Scientist: The starting design is an 85-residue minibinder against a Streptococcus ABC transporter, possibly just one domain of it.

Target: MMNSSMKEIFLEEIDHLLSIIDKYNIKNIGPQVDELHILKEYVNTNKEMSLRDKLTIYQALFPPHGGLSDIYYWNNDIEIRKQTNETIAELTMIIANYLLER

Starting design: NVNLEIYIGTSIPGYAYAEAENGIVAYYRRGVFSLADADDNEYEVDLSDLDDDEVREALEEFLEEYAPDIDADRLADAIIEVRRQ

Co-folded model of the target and the binder:
């Protein structure tokens, strides 16, 4: 269960990922963007999530093929490429851990 | 036995999840196997510190009680694979 401070941090992390997706026009993840908004609603309203709720959202965000797991941002500038992909990986890991935690 | 789709994680190693055609979902991570039946009753079993044979036996016993239509061997194979990651 998250306190108010942890809730705001998590919502900011979701928003950070959404902003990266928008900024770099990352394609073919429209369903995942929709699902991130659904997750934000659960968190923002403190709605209890059953195991099925968590797994349903997880499967939509991290399907076996595609989804957030497959995001890779290409940029000719190696520093920008490395930094951006590290940030994406950190944010997706935070979201995945939230959904997979008991 | 019902049709069962099993997925092993790529973005976070060390987990597996499953969906069955009868509406049951299941999940394994960090030693704990969790299951929600079609009515959203939730059950779990701690498989930590068990060897592969013990995992299979414990999972068989667990599924016989809470989800007897689920193929325990397929789930055990996935869990054993995940534990090795």
């Amino acid at each position: 269960m998250m306190n108010s401070s942890m809730k705001e941090i998590f919502l900011e992390e979701i928003d950070h990922l959404l902003s990266i997706i928008d900024k770099y026009n990352i394609k073919n993840i429209g369903p995942q963007v929709d699902e991130l908004h659904i997750l934000k609603e659960y968190v923002n309203t403190n709605k209890e999530m059953s195991l099925r709720d968590k797994l349903t959202i997880y499967q939509a965000l991290f399907p076996p093929h595609g989804g957030l797991s497959d995001i890779y941002y290409w940029n000719n500038d190696i520093e920008i490429r490395k930094q951006t992909n590290e940030t994406i990986a950190e944010l997706t890991m935070i979201i995945a851990n939230y959904l997979l935690e008991r | 036995n019902v049709n069962l789709e099993i997925y092993i994680g790529t973005s976070i190693p060390g987990y597996a999840y499953a969906e069955a055609e009868n509406g049951i979902v299941a999940y394994y991570r960090r030693g704990v196997f969790s299951l929600a039946d079609a009515d959203d009753n939730e059950y779990e079993v701690d498989l930590s510190d068990l060897d592969d044979d013990e995992v299979r036996e414990a999972l068989e016993e667990f599924l016989e009680e809470y989800a007897p239509d689920i193929d325990a061997d397929r789930l055990a194979d996935a869990i054993i694979e995940v534990r090795r990651q």

How does the binder sit?

Colleague: It lays its strands against the target's helices. Binder Tyr15, Val25 and Tyr27 cover a hydrophobic patch made of target Leu55, Tyr58 and Leu100, while binder Ile12 reaches target Met93 and Ala96. Around them, charged binder residues pair with target Arg52, Glu101 and Arg102. These structures and all the outcomes are computed, with no experimental confirmation.

Scientist: Take that as the reference. Binder Glu44, on strand 5, forms a salt bridge with target Arg102. Does Glu44→Asp make it bind better?

Colleague: No, predicted binding stays about the same, so the reference stands. The shorter aspartate has no steady contact with the target, which suggests this bridge contributes little.

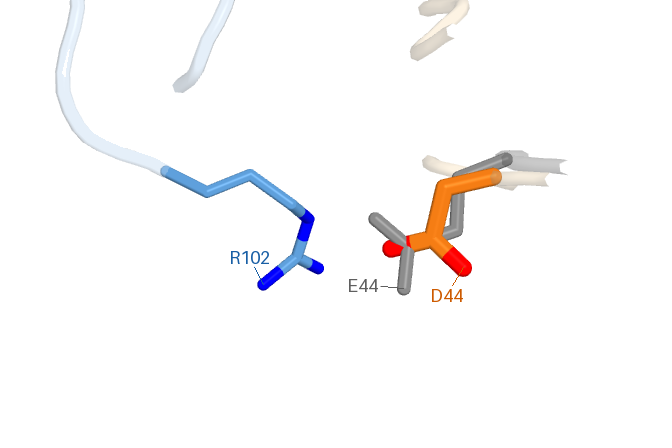
Glu44→Asp beside target Arg102, with the old side chain gray, the new one orange and target residues blue. In every panel, a dashed line is a polar contact in that particular model; a bond that most other predictions lack is treated as absent in the text.

Scientist: Binder Asp40, on the same strand, pairs with target Arg52. Does Asp40→Gly improve complementarity?

Colleague: No, modelled binding worsens, and the mutant cannot be placed reliably. Glycine removes the charge facing Arg52 and may also loosen the strand.

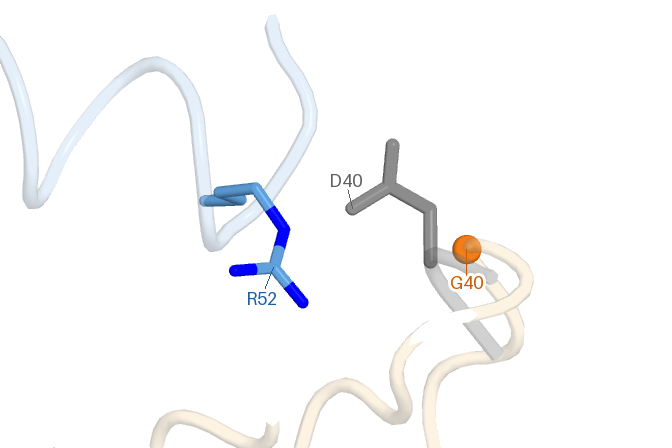
Asp40→Gly beside target Arg52.

Scientist: On strand 2, binder Tyr17 rests against target Gln59. Would Tyr17→Arg give a stronger or weaker binder?

Colleague: Neither; the prediction is comparable, and tyrosine stays. Arginine still lies against Gln59, its long chain perhaps standing in for the ring. Elsewhere, binder Ile12 gains contact with target Leu100, while binder Tyr15 loses its hydrogen bond to target Tyr58.

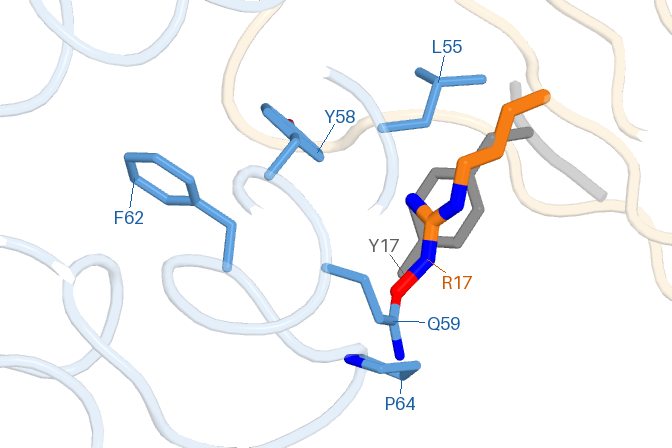
Tyr17→Arg with target Leu55, Tyr58, Gln59, Phe62 and Pro64.

Scientist: Binder Glu19, also on strand 2, has no consistent partner on the target. Does Glu19→Phe help it bind?

Colleague: No, it is predicted to bind far worse than this reference. No trustworthy pose emerges, so there are no contacts to explain the drop.

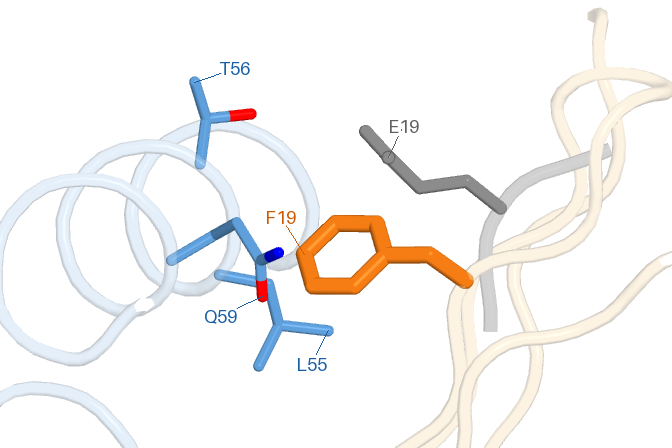
Glu19→Phe with target Leu55, Thr56 and Gln59.

Scientist: Binder Arg29, on strand 3, hydrogen-bonds to target Asn97, leans on Leu100 and forms a salt bridge with Glu101. Does Arg29→Ile improve the fit?

Colleague: No, computed binding worsens, and the placement becomes uncertain. Isoleucine is hydrophobic enough for Leu100, but probably cannot make up for arginine's reach, charge and hydrogen bonding.

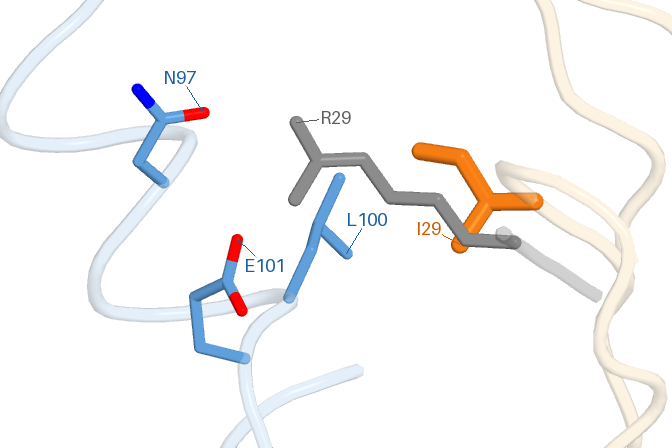
Arg29→Ile with target Asn97, Leu100 and Glu101.

Scientist: In a binder loop, Tyr15 touches target Tyr58 and Leu100 and hydrogen-bonds to Tyr58. Would you call Tyr15→Leu stronger or weaker?

Colleague: Much stronger in the prediction, and this mutant becomes the reference. Leu15 keeps both packing partners without the hydrogen bond, and binder Ile12 now reaches target Leu100. A smaller, nonpolar side chain likely lets the loop settle more snugly on the hydrophobic patch.

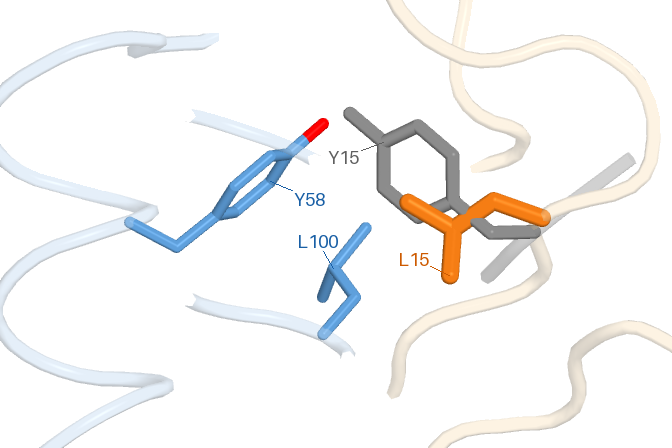
Tyr15→Leu with target Tyr58 and Leu100.

Scientist: Binder Tyr27, on strand 3, now contacts target Leu51, Leu55 and Leu100, with a hydrogen bond to the Leu100 backbone. Does Tyr27→Phe make it bind better?

Colleague: No, it is expected to bind worse. Phenylalanine keeps those leucines and adds target Arg102, but lacks the hydroxyl for the hydrogen bond. A bulky ring may be a poor bargain here without that bond.

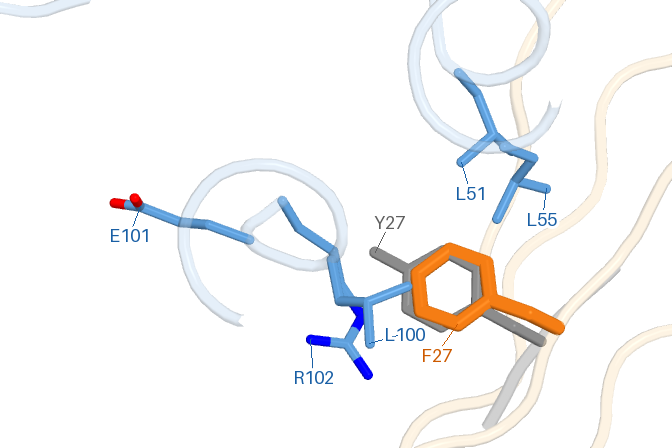
Tyr27→Phe with target Leu51, Leu55, Leu100, Glu101 and Arg102.

Scientist: Binder Arg30 forms a salt bridge from its loop to target Glu101. Does Arg30→Asn improve complementarity?

Colleague: No, predicted binding worsens. The short, neutral asparagine makes no lasting target contact. Binder Glu19 gains a hydrogen bond to target Gln59, but that apparently does not offset the lost charge pairing.

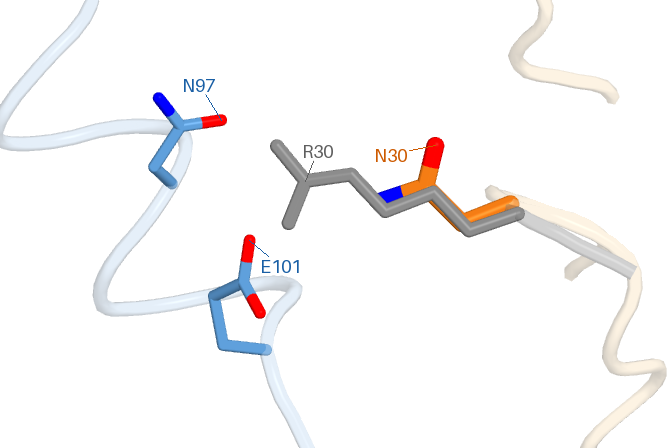
Arg30→Asn with target Asn97 and Glu101.

Scientist: Back to binder Tyr27, with its leucine neighbours and its bond to the target backbone. Would Tyr27→Leu be stronger or weaker?

Colleague: Stronger, as modelled, so it joins Tyr15→Leu in the reference. Leu27 still meets target Leu51, Leu55 and Leu100. Binder Tyr17 gains target Tyr58 and binder Glu19 bonds to target Gln59, while binder Ser11 leaves target Phe62. Since phenylalanine also gives up the backbone bond and fares worse, leucine's compact shape is the likely advantage.

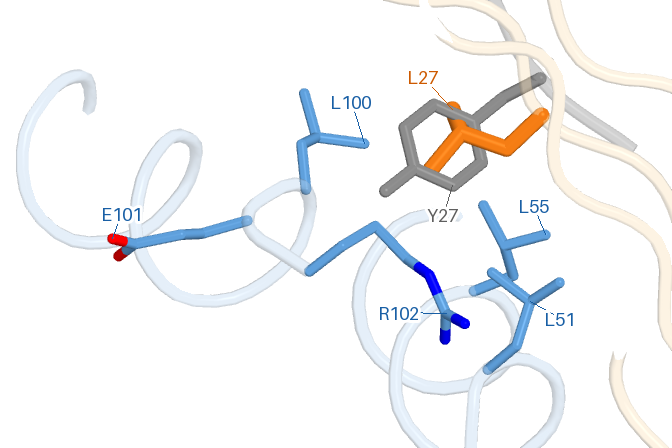
Tyr27→Leu with target Leu51, Leu55, Leu100, Glu101 and Arg102.

Scientist: Binder Ile24, on strand 3, makes no steady contact with the target. Does Ile24→Thr raise binding?

Colleague: No, computed binding stays about level, and the reference keeps isoleucine. Threonine does not engage the target either, and as another beta-branched residue it probably suits the strand similarly.

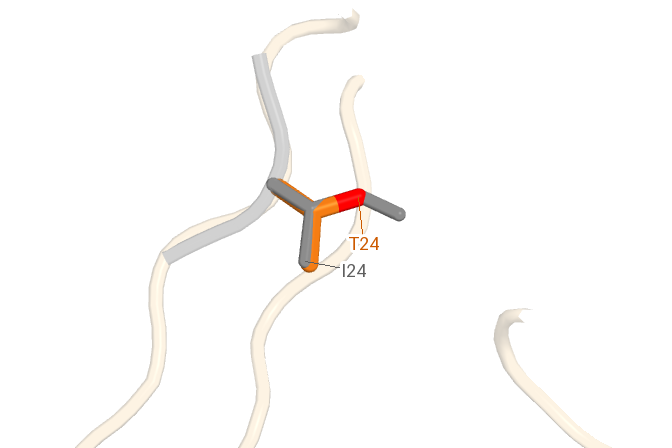
Ile24→Thr, with no target residue near enough to draw.

Scientist: Nearby, binder Ala26 only grazes target Leu55. Does Ala26→Val improve the fit?

Colleague: No, modelled binding worsens. Valine still just brushes Leu55, and the hydrogen bond from binder Glu19 to target Gln59 disappears. The added bulk may disturb the binder's own packing without buying any interface.

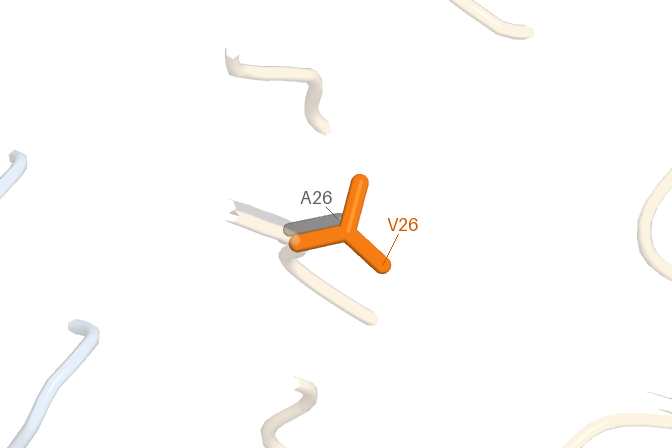
Ala26→Val, with no target residue close enough to show.

Scientist: Binder Tyr17 now lies against target Leu55, Tyr58 and Gln59. On this reference, would Tyr17→Arg be stronger or weaker?

Colleague: Far weaker, by prediction. Arginine finds no stable partner and the binder shifts, separating its Tyr7 from target Pro64, its Ser11 from target Ser69 and its Ile12 from target Met93. The same mutation is neutral in the starting design, where the ring meets only Gln59. With broader packing, tyrosine seems much harder to replace.

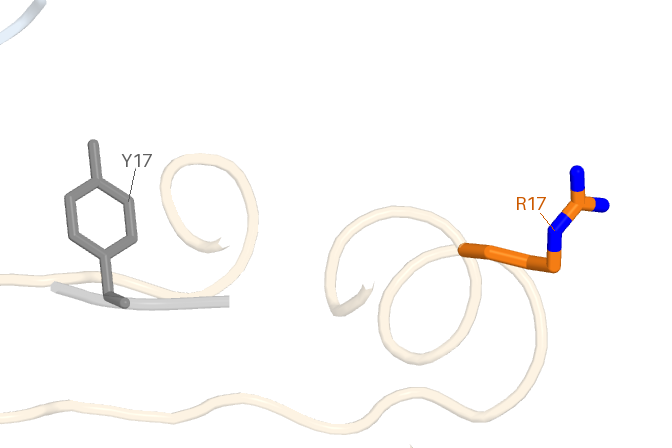
Tyr17→Arg, with the old binder laid onto the new pose and no target residue near enough to draw.

Scientist: Binder Glu19 now hydrogen-bonds to target Gln59. Does Glu19→Phe make this reference bind better?

Colleague: Yes, predicted binding goes up, and the mutant becomes the reference. Phe19 spreads over target Leu55, Thr56 and Gln59, trading a polar bond for a wide packing surface. This mutation is very damaging in the starting design, so Tyr15→Leu + Tyr27→Leu presumably seat the binder in a way that accommodates the ring. Which leucine matters for that is unresolved.

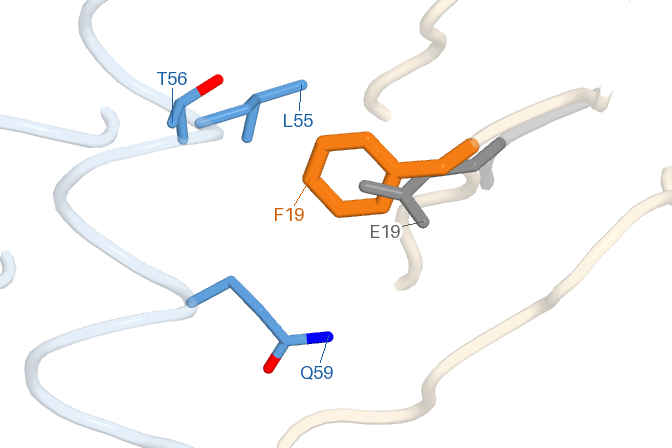
Glu19→Phe with target Leu55, Thr56 and Gln59.

Scientist: Here binder Leu27 contacts target Leu51, Leu55 and Arg102. Does Leu27→Met improve complementarity?

Colleague: No, computed binding worsens sharply. Methionine keeps those partners and adds target Leu100, but binder Ser11 loses its bond to target Ser69, and binder Ile12 and Glu42 lose their packing against target Met93 and Leu51, respectively. The longer chain may nudge the binder off its seat, so a local gain costs contacts elsewhere.

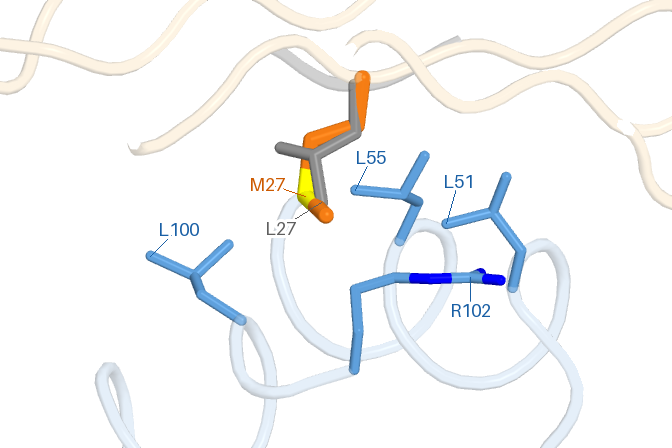
Leu27→Met with target Leu51, Leu55, Leu100 and Arg102.

Scientist: From the same binder leucine, with the same neighbours, would Leu27→Phe be stronger or weaker?

Colleague: Much weaker in the prediction, with no dependable pose. Together with the other variants here, that suggests a site shaped for leucine, where being hydrophobic is not enough.

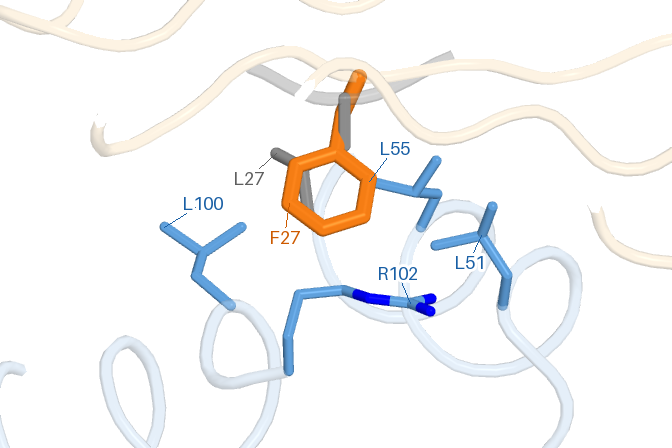
Leu27→Phe with target Leu51, Leu55, Leu100 and Arg102.

Scientist: Binder Glu44 still pairs with target Arg102. Does Glu44→Ser help binding?

Colleague: No, expected binding is about the same, so glutamate stays. Serine holds no regular target contact. As with aspartate, the bridge looks dispensable, perhaps because binder Ser34 and Glu42 also engage Arg102 in this reference.

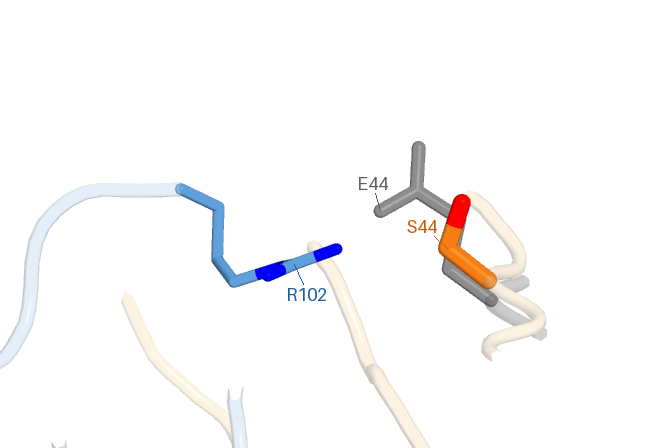
Glu44→Ser beside target Arg102.

Scientist: Binder Ile12 reaches from its loop to target Met93 and Leu100. Does Ile12→Leu improve the fit?

Colleague: No, modelled binding worsens. Leucine keeps Leu100 but swaps Met93 for target Ala96. Binder Ser11 gains target Phe62, while binder Phe19 loses target Thr56 and binder Glu42 loses its salt bridge to target Arg102. Moving the side chain's branch point seems enough to alter the fit across the interface.

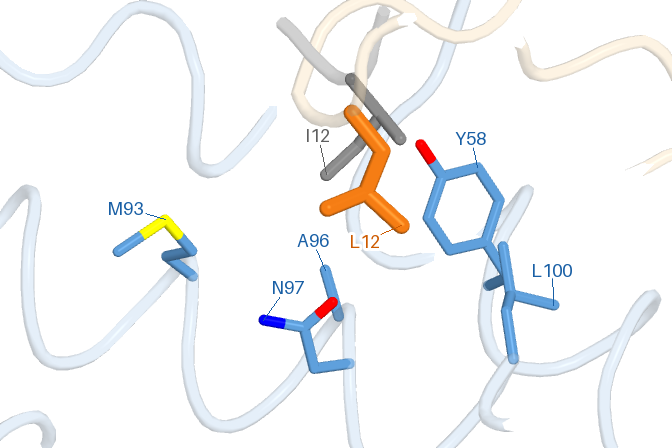
Ile12→Leu with target Tyr58, Met93, Ala96, Asn97 and Leu100.

Scientist: Which design ranks highest overall?

Colleague: The one carrying Tyr15→Leu + Glu19→Phe + Tyr27→Leu, which is predicted to bind far better than the start and has a confidently modelled interface.

Final design: NVNLEIYIGTSIPGLAYAFAENGIVALYRRGVFSLADADDNEYEVDLSDLDDDEVREALEEFLEEYAPDIDADRLADAIIEVRRQ

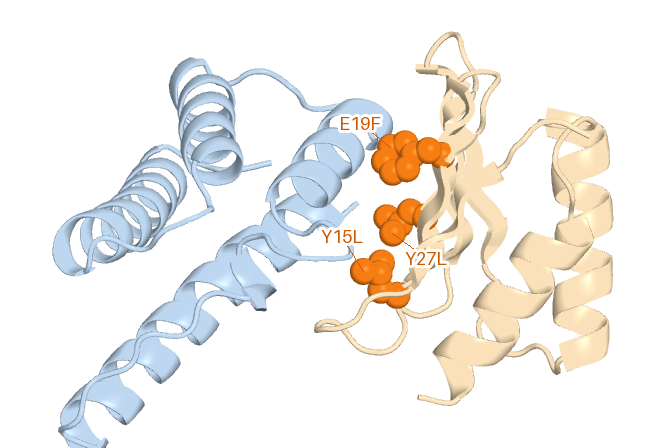
The whole final complex, with the target pale blue, the binder pale orange and side chains that differ from the start as orange spheres.

Scientist: So what does this target want from a binder?

Colleague: The predictions favor a closely fitted hydrophobic centre. That means leucine at binder position 15 against target Tyr58 and Leu100, leucine at 27 against target Leu51 and Leu55, and isoleucine at 12 against target Met93 and Leu100. With both leucines present, they favor rings on strand 2, where binder Tyr17 and Phe19 together cover target Leu55, Thr56, Tyr58 and Gln59.

Around that centre, they favor complementary charges and hydrogen bonds: binder Asp40 facing target Arg52, and binder Arg29 and Arg30 on the side of target Asn97 and Glu101, although the salt bridges to Glu101 are absent from the final model. Binder position 44 tolerates aspartate or serine, and position 24 tolerates threonine.

They argue against stripping the charge from binder positions 29, 30 or 40, putting methionine or a ring at 27, enlarging 26 to valine, or switching 12 to leucine. Arginine at 17 is costly once that tyrosine is well packed, and phenylalanine at 19 is costly in the starting design, so each side chain has to be judged with its neighbours in place.